Substitutions in a minibinder against protein/nucleic acid deglycase 3

Target, protein/nucleic acid deglycase 3 (Terrabacteria group): MKTGIFMADGCEEIEGLTVVDILRRAGLEIEMISISSSKSVTGSHGITFLTDTVFEDVNFDALDAVVLPGGMPGTLHLGAHEGVTSVIRQFAASGKLTAAICAAPSVLGAAGILDGKHAVCHPGFEERLTGAIVSEDTVMTDGTVITSRGMGTAIDFALAIVSYLKDDAAVSDLKQKLVYT

Starting minibinder, 75 residues: GRNYYNYRFKNEEDFIRDYVDVVIDVHEKKGGKSDEEIEDIVEFLVGYGAVPEELAEEVKRRAIRKWRELRRARQ

Structure prediction before any mutation:
Amino acid sequence: MKTGIFMADGCEEIEGLTVVDILRRAGLEIEMISISSSKSVTGSHGITFLTDTVFEDVNFDALDAVVLPGGMPGTLHLGAHEGVTSVIRQFAASGKLTAAICAAPSVLGAAGILDGKHAVCHPGFEERLTGAIVSEDTVMTDGTVITSRGMGTAIDFALAIVSYLKDDAAVSDLKQKLVYT
Amino acid sequence: GRNYYNYRFKNEEDFIRDYVDVVIDVHEKKGGKSDEEIEDIVEFLVGYGAVPEELAEEVKRRAIRKWRELRRARQ
Repeated sequence: MKTGIFMADGCEEIEGLTVVDILRRAGLEIEMISISSSKSVTGSHGITFLTDTVFEDVNFDALDAVVLPGGMPGTLHLGAHEGVTSVIRQFAASGKLTAAICAAPSVLGAAGILDGKHAVCHPGFEERLTGAIVSEDTVMTDGTVITSRGMGTAIDFALAIVSYLKDDAAVSDLKQKLVYT
Repeated sequence: GRNYYNYRFKNEEDFIRDYVDVVIDVHEKKGGKSDEEIEDIVEFLVGYGAVPEELAEEVKRRAIRKWRELRRARQ
């Protein structure tokens, strides 16, 4: 099981890197994908890190999941990237996982993949989840979609992805190792 | 206090200029054609808390003005 996570300039650094860290702890392959031409990404709070690759170099047929971290302006950059929105639609149509946190669920809504699905998001973005049944749950899994609310729920979001890609036993083991209470 | 002034930008003017450029970039990438679409992008940023509400009208005004100037220069 291989996951790609999209990293835009202005992304929420902690939301993105928490998913990377936790999936790697679980033994799941995850590739950090810059959506610019540079592997260097500076997040919404000024933390700069290097991604593994750039969007143009990815073989998306080899991926089983894609993840969208939130943050501003990162969410806007994700939503404006035609390749990202095309991949989201392709993954939804082929039964592959699309996961988004914070403001980034709005990108899934704009792509048209949330109709009739239960989803959550950062407070204030509910109307942007076009067609979704929105709630205030910490994390929501509905079919091939996982959504969560923000930086404070990033660990729960990542654990839900591990549950989806592996199992609940892997999640229980991780919670002990993360000192998760 | 505004969460980005002291960590990423020297001052309020640099903050505003950076977000005006972000708004223009997003507007162009989406094939935007109207002032209302620019305003919607700024409202998205305000709703998240990335642009303070008190700066919303200034960012909108400057983004619209800059977009109109860029559009005229291409004609």

The site included the target's loop residues Gly71, Met72, Pro73, Cys102, His122 and Phe125 and its helical residues Leu76, Ala80 and Arg128. The binder's first helix lay against Pro73, Leu76 and Ala80, its second covered the region around Met72 and Phe125, and a loop reached the target's Gly46. All structures and outcomes here came from computation, not from experiment.

L45F, in the binder's second helix, was predicted to destabilize the complex severely. Leu45 had rested against the target's Met72 and Leu76, and with phenylalanine there the binder could not be placed reliably. The rigid ring may have been too bulky for that space.

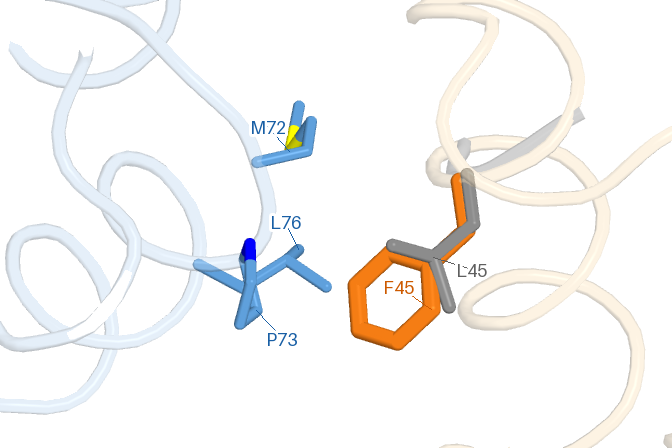
L45F overlaid on the earlier pose, with the old side chain gray, the new one orange and target residues Met72, Pro73 and Leu76 blue. Dashes in these pictures mark polar contacts in a single prediction; the discussion ignores those that don't recur across predictions.

V22F, in the first helix, ranked lower than the starting design. Valine had touched the target's Pro73, whereas the variant had no dependable pose. A compact side chain probably fitted better against the proline.

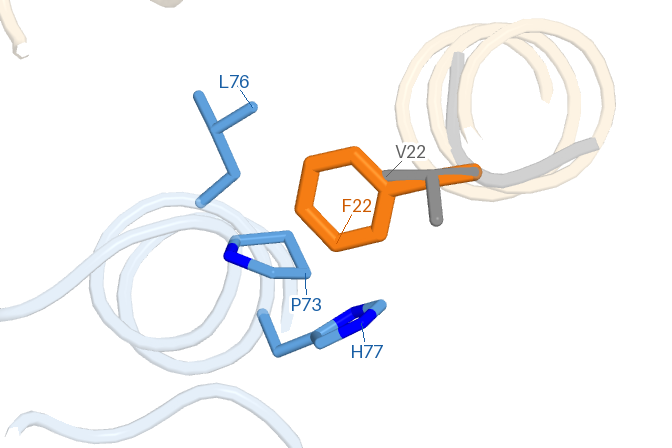
V22F on the earlier pose, beside target residues Pro73, Leu76 and His77.

Together, R8S, K29M and Y48N were predicted to be strongly deleterious. The binder's Arg8 had met the target's Gly46, Lys29 had met Ala80, and Tyr48 had nestled among Gly71, Met72, Cys102, Ala103, His122 and Phe125. No trustworthy pose emerged. Loss of the tyrosine ring was a plausible cause, although it was not isolated.

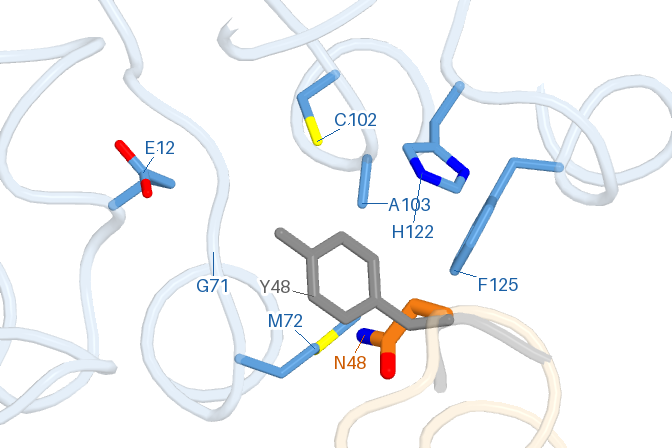
Y48N on the earlier pose, among target residues including Met72, Cys102 and His122.

A variant carrying V26K, K29I and F44M ranked lower. The binder's Val26 had contacted the target's Leu76, Lys29 had reached Ala80, and Phe44 had lain against Met72, Thr75, Leu76, Ser106, Phe125 and Arg128. The new arrangement was uncertain, and this variant could not separate the three effects.

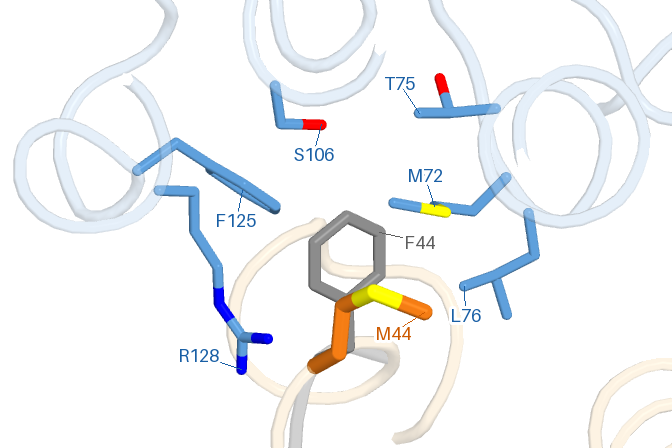
F44M on the earlier pose, with target residues including Met72, Leu76, Phe125 and Arg128.

Combining Y4Q, V26L and Y48N was predicted to destabilize the complex greatly, so the starting sequence remained the working design. The binder's loop residue Tyr4 had made no lasting contact, while Val26 and Tyr48 both lay in the interface. Placement was again unreliable. The recurrence of Y48N suggested, without proving, that a small amide could not replace the aromatic ring.

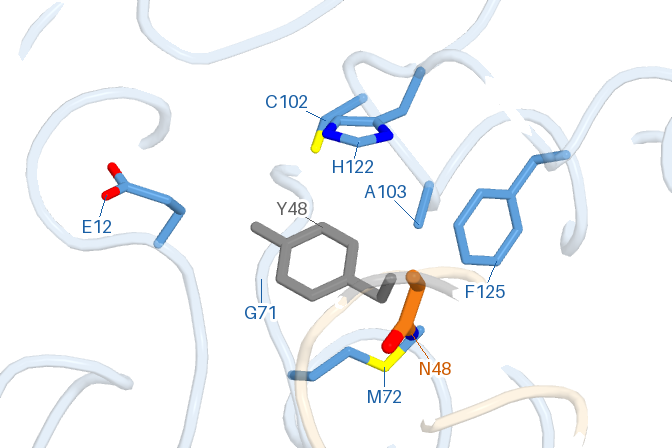
Y48N superimposed on the earlier pose, near target residues including Gly71, His122 and Phe125.

F44M alone ranked far higher and became the working design. Methionine in the second helix kept contact with the target's Met72, Leu76, Phe125 and Arg128 but gave up Thr75 and Ser106. Its flexible chain may have fitted this largely nonpolar patch more easily than a ring. The earlier setback with F44M therefore pointed to V26K, K29I or the combination.

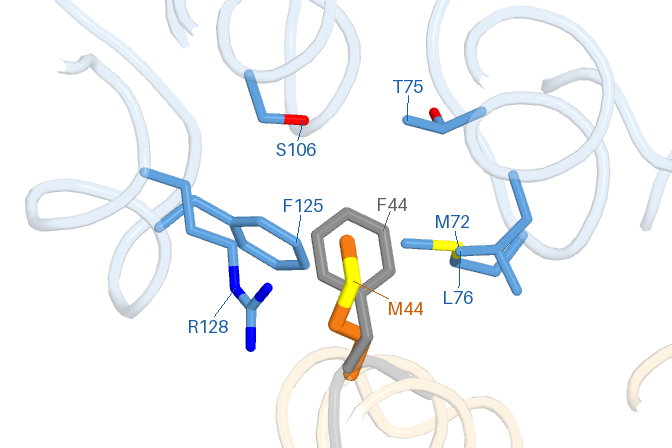
F44M amid target residues Met72, Thr75, Leu76, Ser106, Phe125 and Arg128.

The loop substitution R8M was predicted to be neutral and was not kept. Arginine had touched the target's Gly46, whereas methionine found no consistent partner, implying that the arginine contact contributed little.

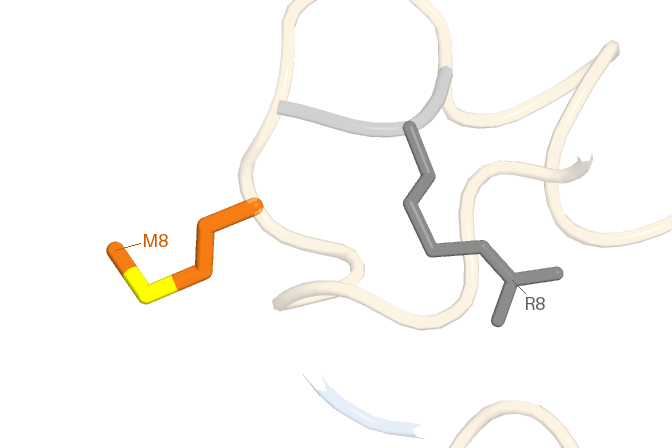
R8M, with the old binder superimposed on the new pose and no target residue close enough to draw.

With D40W, the design ranked far lower. In the working design, Asp40 of the second helix formed a salt bridge with the target's Arg128. Tryptophan made no persistent contact, though the binder's Arg8 gained one with the target's Ser44. Losing the charge pair was the likely cost.

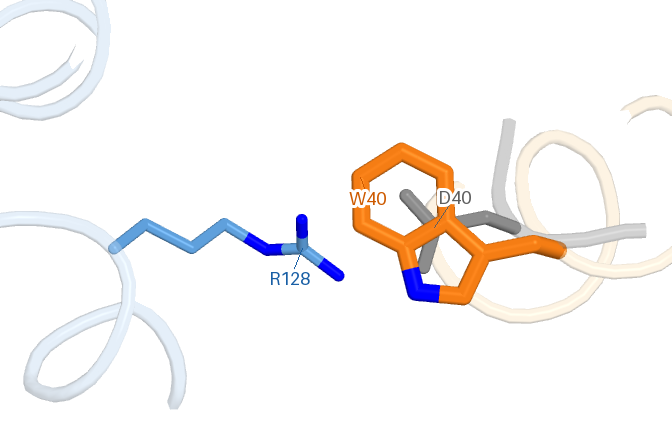
D40W beside the target's Arg128.

R8H, D40Q and M44D were jointly predicted to be highly deleterious. His8 lost the target's Gly46, and Gln40 only grazed Arg128. Asp44 took over the salt bridge to that arginine but lacked methionine's packing against Met72, Leu76 and Phe125. A relocated charge pair apparently could not offset these combined losses.

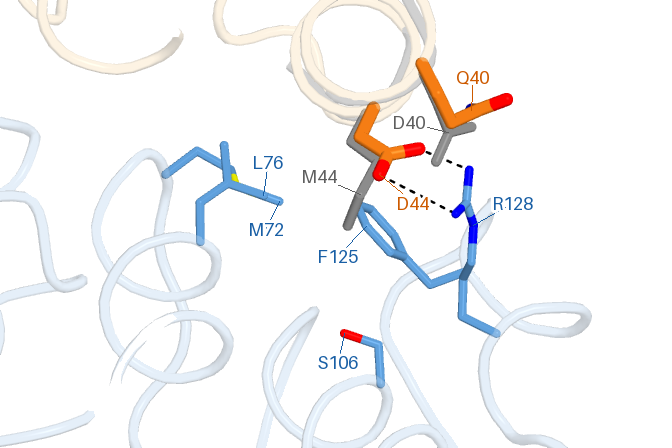
M44D and D40Q with target residues Met72, Leu76, Ser106, Phe125 and Arg128.

G47V was predicted to stabilize the complex and was carried forward. Glycine in the second helix had made no steady contact, whereas valine reached the target's Gly124 and Phe125. The added nonpolar packing seemed to outweigh the loss of contacts from the binder's Met44 to Met72 and from its Tyr48 to Ala103.

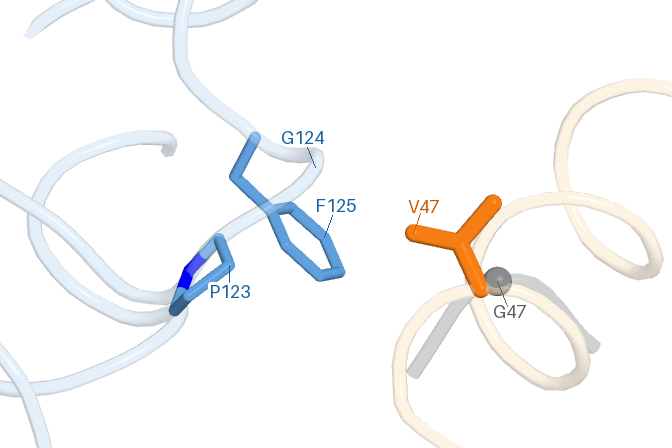
G47V next to target residues Pro123, Gly124 and Phe125.

V26P ranked far below the new working design. Valine had sat against the target's Leu76, but proline merely brushed Leu76, His77 and Ala80. Lacking a backbone amide hydrogen, proline may also have distorted the first helix.

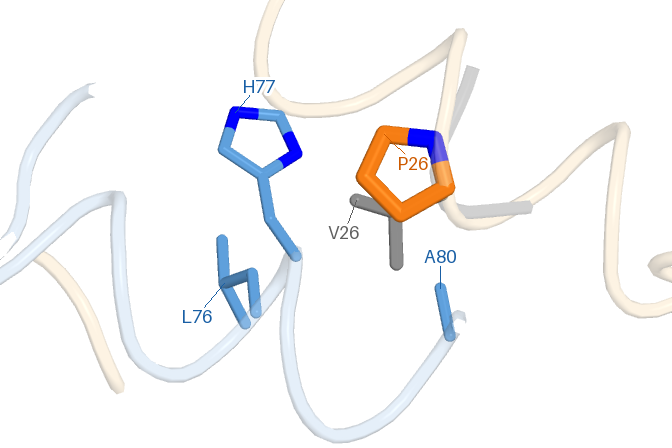
V26P facing target residues Leu76, His77 and Ala80.

The predicted effect of Y48I was deleterious. Isoleucine retained the target's Met72 and His122 but lost tyrosine's contacts with Gly71, Cys102 and Phe125. Hydrophobicity alone appeared insufficient at this second-helix position, where the shorter, branched chain covered less of the pocket.

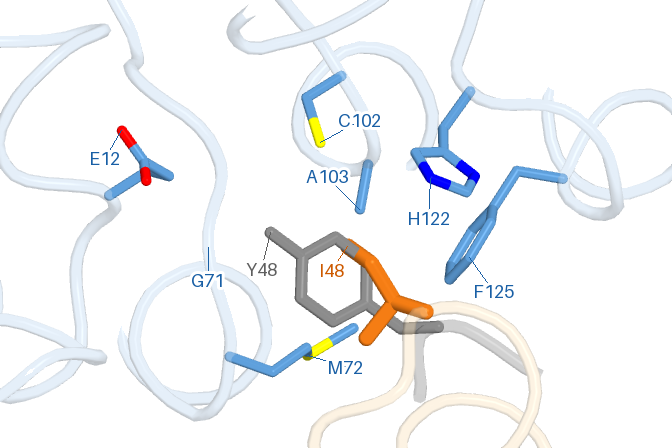
Y48I among target residues including Gly71, Met72, Cys102, His122 and Phe125.

Y19V left the ranking essentially unchanged and was not adopted. The first-helix tyrosine had leaned on the target's Pro73, and valine made no lasting contact, so this interaction seemed dispensable.

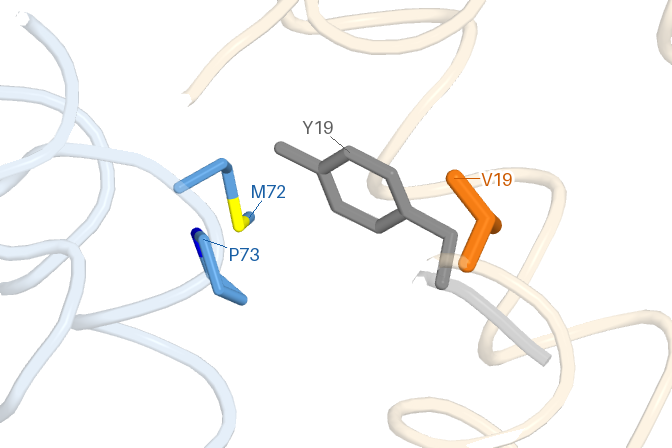
Y19V near target residues Met72 and Pro73.

The combination of K29M, K30L and Y48W was predicted to destabilize the complex markedly. The pose shifted, with binder positions 29 and 30 leaving the target's Ala80. Met29 met Leu76 and Phe125 and formed a backbone hydrogen bond with Arg128, while Leu30 touched Phe125 and Arg128. The binder's Trp48 kept tyrosine's partners, adding a hydrogen bond to His122 and a backbone one to His45. Its Arg8, Asp25 and Val26 also gained contacts, but Asp40 lost its salt bridge, and Ile41 and Met44 parted from the target's Leu76. These losses probably outweighed the gains, though no single substitution could be blamed.

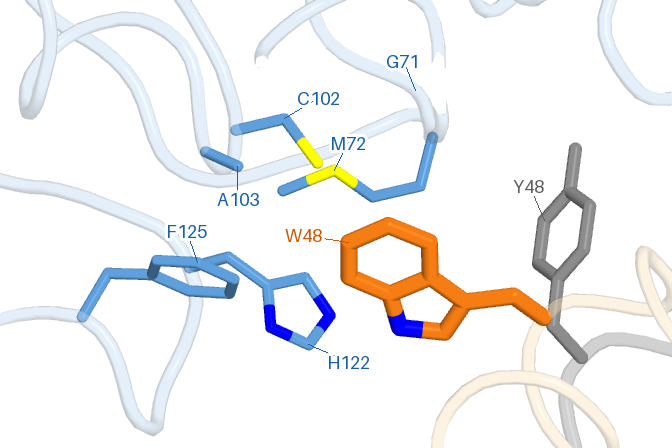
Y48W with target residues including Met72, His122 and Phe125, the old binder overlaid on the new pose.

R8M, N11S and D18Y together were predicted to be beneficial and were retained. In the binder's loop, Met8 touched the target's His45 as well as Gly46, while position 11 had no steady contact before or after. In the first helix, Tyr18 reached the target's Pro73, which aspartate had not. Aromatic rings often pack well on proline, and R8M alone had been neutral in an earlier design, so D18Y was a plausible but unisolated contributor.

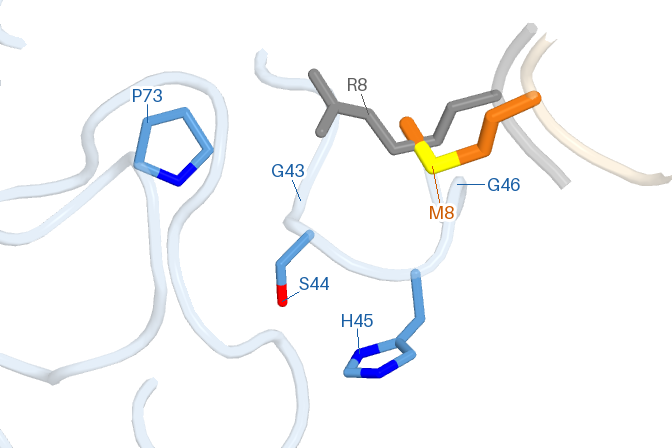
R8M with target residues Gly43, Ser44, His45, Gly46 and Pro73.

The best design overall carried R8M, N11S, D18Y, F44M and G47V. It ranked far higher than the start, and its interface was predicted with confidence.

Final sequence: GRNYYNYMFKSEEDFIRYYVDVVIDVHEKKGGKSDEEIEDIVEMLVVYGAVPEELAEEVKRRAIRKWRELRRARQ

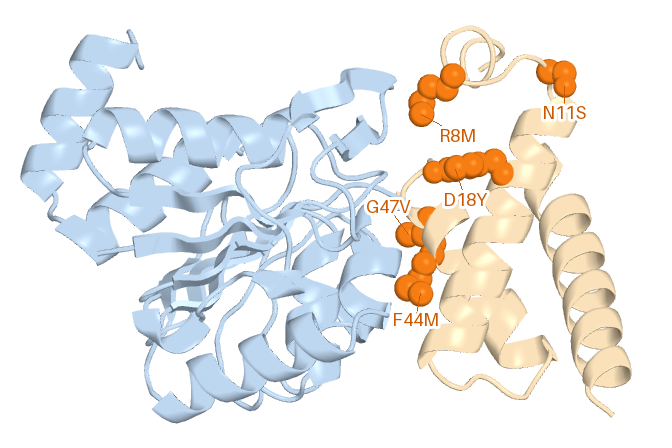
The final complex, with the target pale blue, the binder pale orange and side chains that differ from the start as orange spheres.

The predictions favored a mostly nonpolar interface carried by the binder's second helix. They preferred flexible methionine at 44 against the target's Leu76, Phe125 and Arg128, leucine at 45 against Met72, Pro73 and Leu76, and valine at 47 against Gly124 and Phe125. They also favored tyrosine at 48 in the pocket by Cys102 and His122, and aspartate at 40 paired with Arg128. On the first helix, compact valines at 22 and 26 suited the target's Pro73 and Leu76, while the binder's Tyr18 and its loop residue Met8 were supported only as part of a group. The predictions argued against phenylalanine at 22, 44 or 45, proline at 26, a smaller residue at 48, and changes that broke the Asp40 salt bridge or drew position 44 away from the target's Leu76.